Scientist: A glutamate ringed by binder arginines stands out on this target, the G domain of the Campylobacter jejuni Fe(2+) transporter FeoB.

The target is: KIKIALVGQPNVGKSLLINALCKANMKVGNFSGVTIEKASAKTFYKNYEFEVIDLPGTYSLDGYSEEEKITRHFLNQNDYDVIVNVLDATNLERNLILSAELLSLNKKMLLALNMCDEAKKEGIELDTSILSQEFQSQVVEISAKTKENLELLLQKIIILFES

The starting minibinder is: SEERREILLRRLRIGIRAVQSMARKGEISEEDERRVRELKREFMRYYNRGDPRFEEALERMLEVLKEVLRQ

Colleague: That is target Glu134. All the complexes here are modelled, so structures and binding outcomes alike are predictions rather than measurements. Each variant is made from, and compared with, the best design so far.

Scientist: How is predicted binding affected by R11V+R13K?

Colleague: Very negatively, so the starting design stays. In the binder's first helix, Arg11 hydrogen-bonds to target Ser104 and the Ala100 backbone, while Arg13 pairs with target Glu134. Valine's side chain cannot hydrogen-bond, which may matter, but the variant has no reliable placement to inspect.

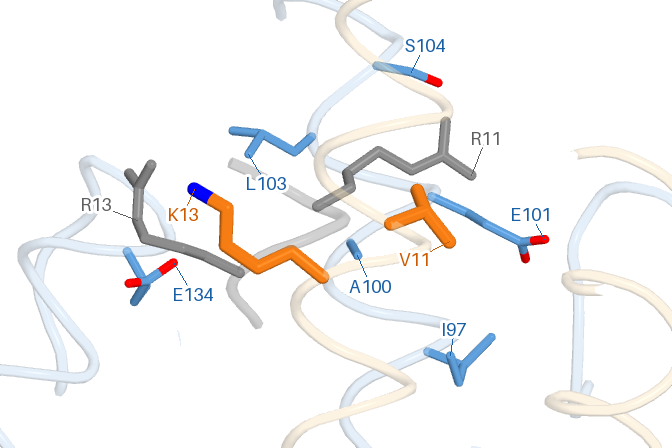
R11V+R13K near target Ala100, Ser104 and Glu134, with old side chains gray, new ones orange and target residues blue. Only one of the repeated predictions is pictured each time, with dashes for its possible hydrogen bonds; the text follows the consensus of the predictions, so the two can differ.

Scientist: Choose one label for R17F+M22L: beneficial, detrimental or neutral.

Colleague: Beneficial, by a large predicted margin, and both changes carry forward. Binder position 17 trades a salt bridge with target Glu134 for packing against Leu96, Asp127 and Ile130, a partly hydrophobic patch that plausibly suits a ring. Binder Leu22 lies against target Glu93 and Arg94, as methionine does. Neither change can take sole credit.

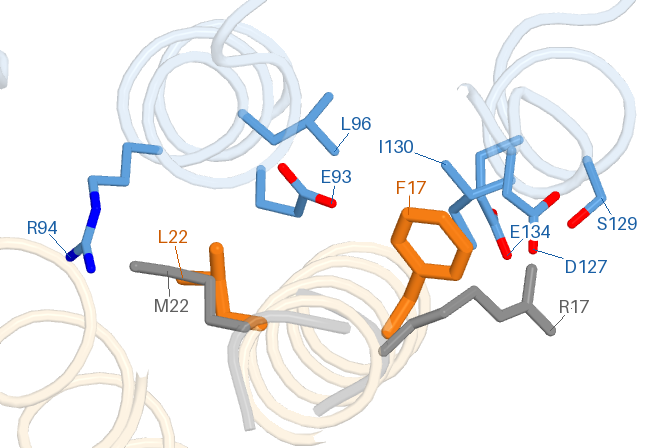
R17F+M22L near target Glu93, Arg94, Leu96, Asp127 and Ile130.

Scientist: True or false: R10K+F17R would cost some binding.

Colleague: True, a loss is predicted. Binder Lys10 reaches target Gln136 but gives up arginine's bonds to Glu134. Binder Arg17 pairs with that glutamate instead of covering the hydrophobic patch, apparently a poor exchange.

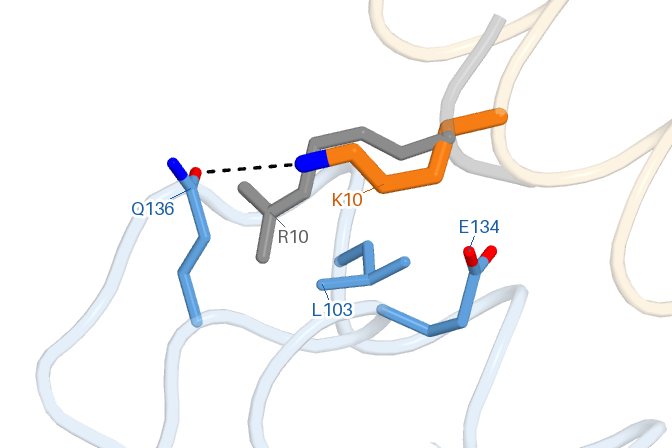
R10K near target Leu103, Glu134 and Gln136.

Scientist: Is R11L+F17R+A18L+L22M expected to increase affinity?

Colleague: No, a large decrease is expected, and no dependable complex emerges. The binder loses Arg11's polar tip and Phe17's ring, while Leu18 adds bulk where alanine meets target Glu93. Any of these could contribute.

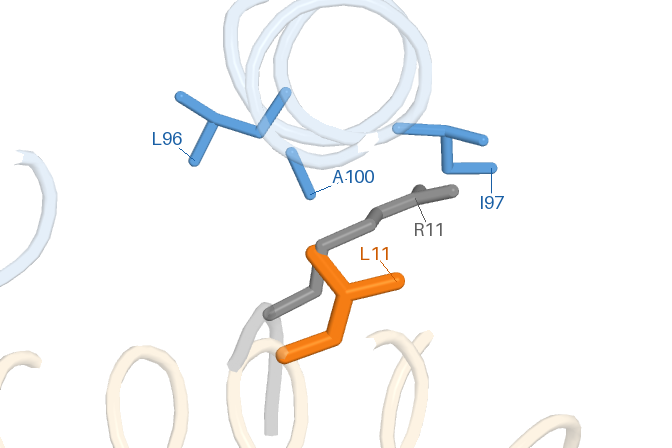
R11L near target Leu96, Ile97 and Ala100, with the old binder overlaid on the new pose.

Scientist: Explain briefly how R11L+F17R+L22M+M61A changes binding.

Colleague: It severely erodes predicted binding, leaving the placement uncertain. Met61, in the binder's third helix, has no lasting target contact, so suspicion falls on the changes shared with the previous variant.

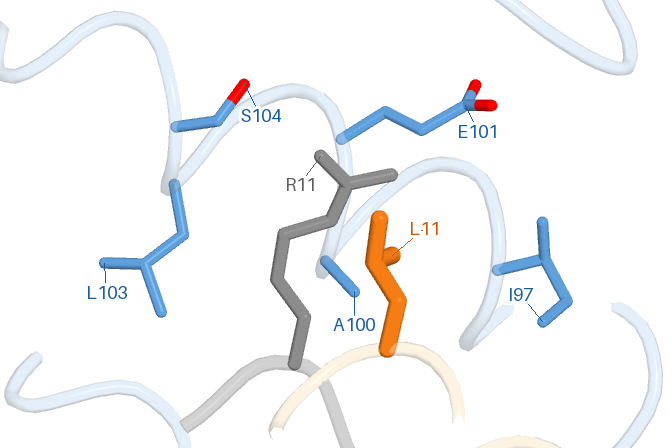
R11L near target Ala100, Glu101 and Ser104.

Scientist: How is binding affected by I7T+R10D+K25T+L69Y?

Colleague: Very negatively, the prediction says, with no settled binding mode. Binder Asp10 could repel target Glu134, and binder Thr25 cannot keep lysine's salt bridge to target Glu93. The other changes alter side chains resting on target Leu103 and Ile97.

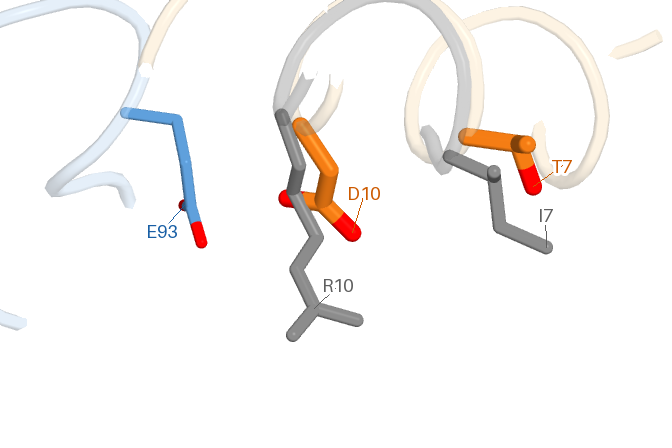
I7T+R10D with target Glu93, the old binder overlaid on the new pose.

Scientist: Is R11Q+F17Y beneficial, detrimental or neutral?

Colleague: Detrimental, as modelled. Binder Gln11 keeps arginine's hydrogen bonds but leaves target Glu101, while binder Tyr17 bonds to the backbone of target Asp127. Nearby, binder Arg10 loses its salt bridge to target Glu134, which may contribute.

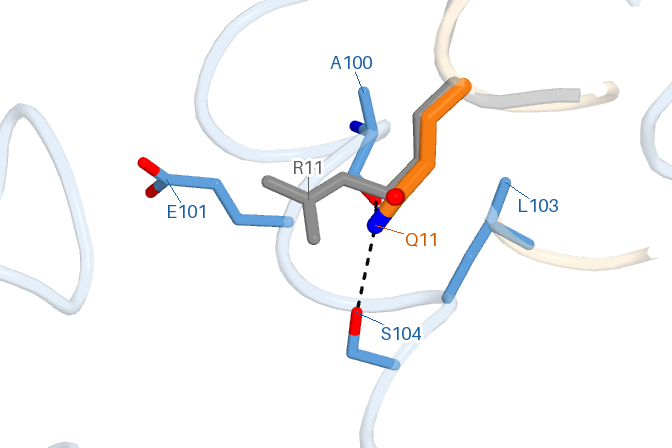
R11Q near target Ala100, Glu101 and Ser104.

Scientist: True or false: R10N+R11Y+I14Y+L69W would weaken binding.

Colleague: True, the predicted loss is large, with no trustworthy pose. Binder Ile14 nestles among target Leu96, Ala100, Ile130 and Phe135, where tyrosine may not fit. But the binder also loses hydrogen-bonding arginines and Leu69, so the cause is unresolved.

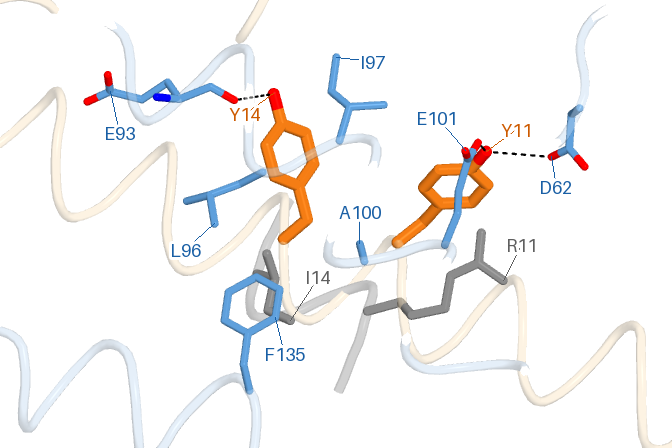
R11Y+I14Y near target Leu96, Ile97, Ala100 and Phe135.

Scientist: Should we expect F17R+S21G+L22M to raise affinity?

Colleague: No, expect a steep drop. Binder Arg17 abandons the hydrophobic patch, and Gly21 only grazes target Glu93, without serine's hydrogen bond. Glycine may also loosen the helix. Binder Met22 keeps leucine's contacts.

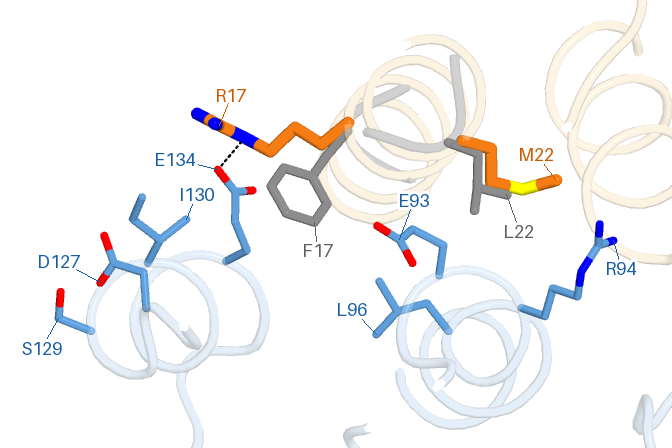
F17R+L22M near target Glu93, Arg94, Leu96 and Glu134.

Scientist: What does I7Y+R13K+F17R+L69I do?

Colleague: It sharply erodes computed binding. Binder positions 7, 13 and 69 keep their partners, but Phe17's packing disappears and Arg10 loses its salt bridge to target Glu134. Those losses are plausible causes.

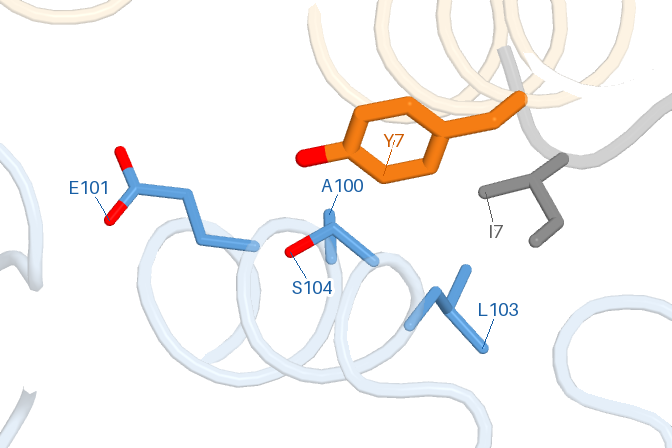
I7Y near target Leu103 and Ser104.

Scientist: How does binding respond to R10H+F17Y+S21K?

Colleague: Very negatively, in the prediction. Binder His10 retains just a hydrogen bond to target Glu134, and binder Tyr17 touches only target Leu96. A new salt bridge from binder Lys21 to target Glu93 apparently cannot compensate.

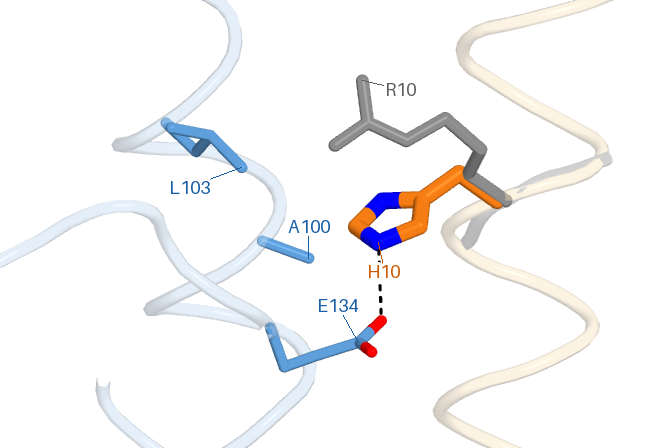
R10H near target Leu103 and Glu134, with the old binder overlaid on the new pose.

Scientist: Which label fits S21T+E67A: beneficial, detrimental or neutral?

Colleague: Neutral, as predicted, so neither change is kept. Binder Thr21 still leans on target Glu93 without serine's hydrogen bond, suggesting that bond is dispensable here. Binder position 67 has no persistent target contact either way.

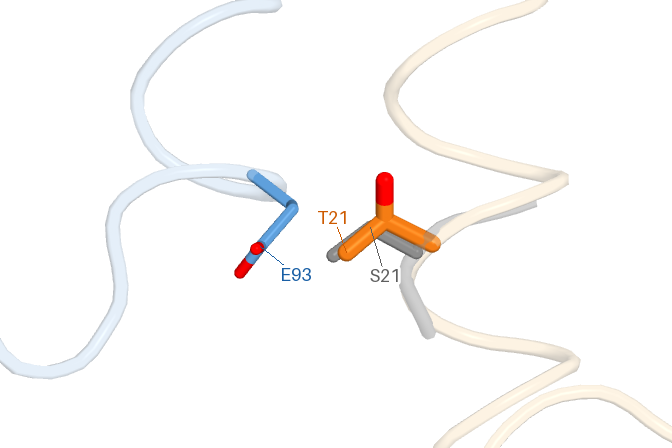
S21T beside target Glu93.

Scientist: True or false: E27D+K66A+L69Y would sacrifice some binding.

Colleague: True, a heavy loss is predicted, and the pose is unreliable. Alanine cannot replace binder Lys66's bonds to target Ser60, Asp62 and Glu101, and tyrosine may crowd binder Leu69's place against target Ile97. Glu27, in a binder loop, has only a faint contact with target Arg94 to lose.

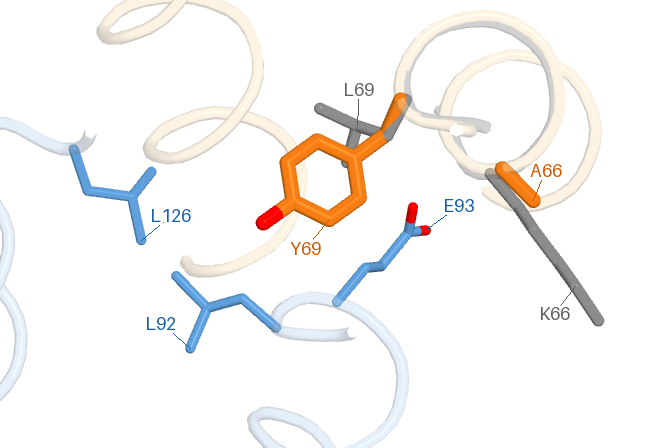
K66A+L69Y near target Leu92, Glu93 and Leu126, with the old binder overlaid on the new pose.

Scientist: Is R11Q+F17Y+S21T+K25R expected to increase affinity?

Colleague: No, a decrease is expected. Binder Tyr17 keeps the ring's packing and Arg25 the salt bridge to target Glu93. However, binder Thr21 drops the hydrogen bond to that glutamate, and Gln11 no longer touches target Glu101. No single cause stands out.

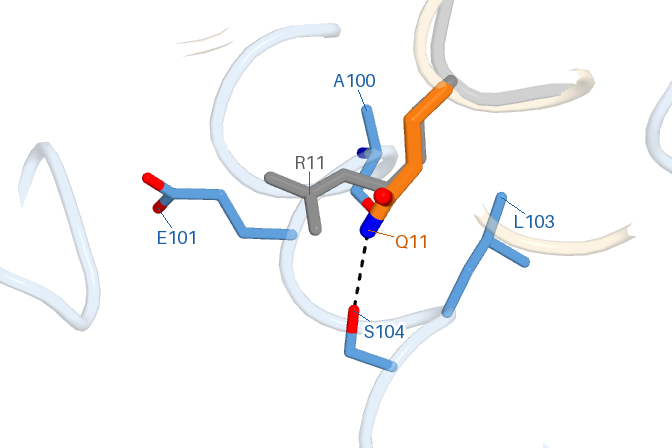
R11Q near target Ala100, Glu101, Leu103 and Ser104.

Scientist: Briefly, how does L9A+S21T change binding?

Colleague: It erodes predicted binding, though the contacts don't say why. Binder Thr21 lacks the hydrogen bond to target Glu93, just as in the neutral variant, and binder position 9 has no regular target partner. Perhaps Leu9 supports the binder's fold.

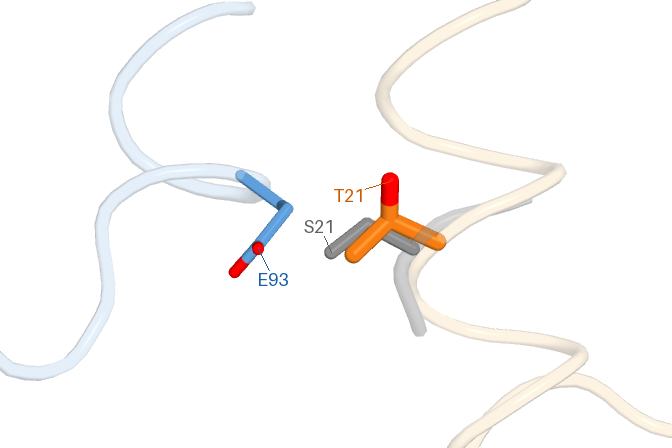
S21T next to target Glu93.

Scientist: How is binding affected by K25R+E59K+E63R?

Colleague: Positively, though the predicted gain is slight, and all three carry forward. Binder Arg25 preserves the salt bridge to target Glu93, while binder Lys59 and Arg63 make no lasting target contact. Replacing binder Glu63 removes a negative charge near target Asp62, which may ease repulsion.

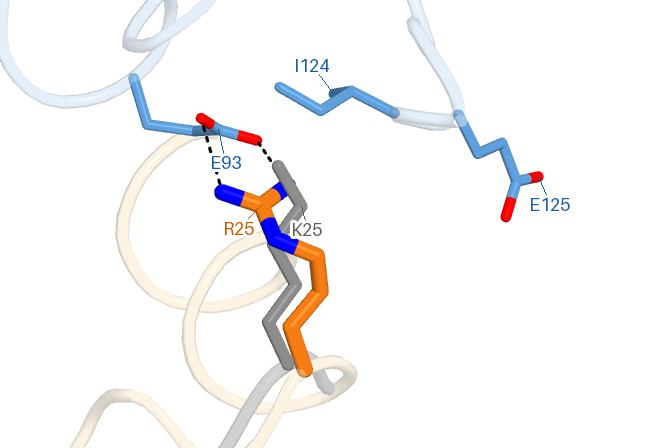
K25R near target Glu93, Ile124 and Glu125.

Scientist: Pick a label for R11Q+R24K+L65A+K66R: beneficial, detrimental or neutral.

Colleague: Slightly beneficial in the prediction, so these changes are kept. Binder Arg66 loses lysine's salt bridge to target Asp62, but keeps the one to Glu101 and adds packing against Ser60 and Ile97, which may help. Binder Gln11 preserves arginine's hydrogen bonds, Lys24 gives up a salt bridge to target Asp127, and binder Ala65 just brushes target Ile97. Their separate effects are unknown.

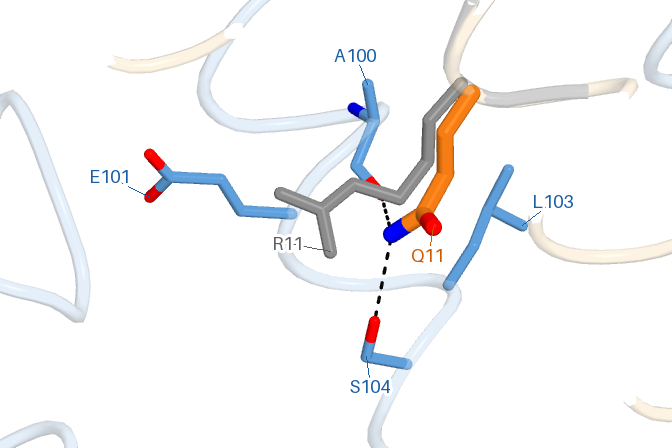
R11Q among target Ala100, Glu101, Leu103 and Ser104.

Scientist: Which design is best overall?

Colleague: That last variant, which has a confidently modelled interface and is predicted to bind far better than the start.

Its sequence is: SEERREILLRQLRIGIFAVQSLAKRGEISEEDERRVRELKREFMRYYNRGDPRFEEALKRMLRVAREVLRQ

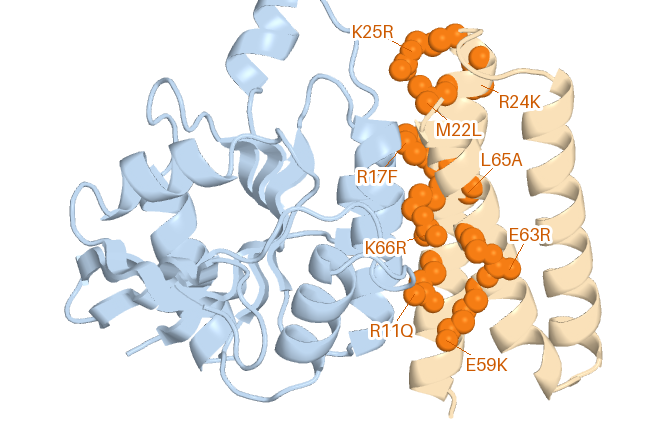
The whole final complex, with the target pale blue, the binder pale orange and side chains that differ from the start as orange spheres.

Scientist: So what does this target want from a binder?

Colleague: The predictions favor a hydrophobic centre with polar edges. On the binder's first helix, Ile14 and Phe17 cover target Leu96 and Ile130, and the largest gain comes with Phe17 and Leu22 together. Binder Arg10 and Arg13 supply positive charge to target Glu134, while a small polar residue at binder position 21 and a basic one at 25 meet target Glu93. Binder position 11 seems to need a hydrogen-bond donor, arginine or glutamine, for target Ala100 and Ser104. On the third helix, a basic residue at 66 pairs with target Glu101, and an aliphatic one at 69 covers target Ile97.

The predictions disfavor replacing binder Arg10, restoring arginine at 17, or putting hydrophobic or aromatic residues at 11, glycine at 21 or large rings at 69. Variants with tyrosine at 17 also fall behind. Because these changes all come in combinations, each preference remains an inference.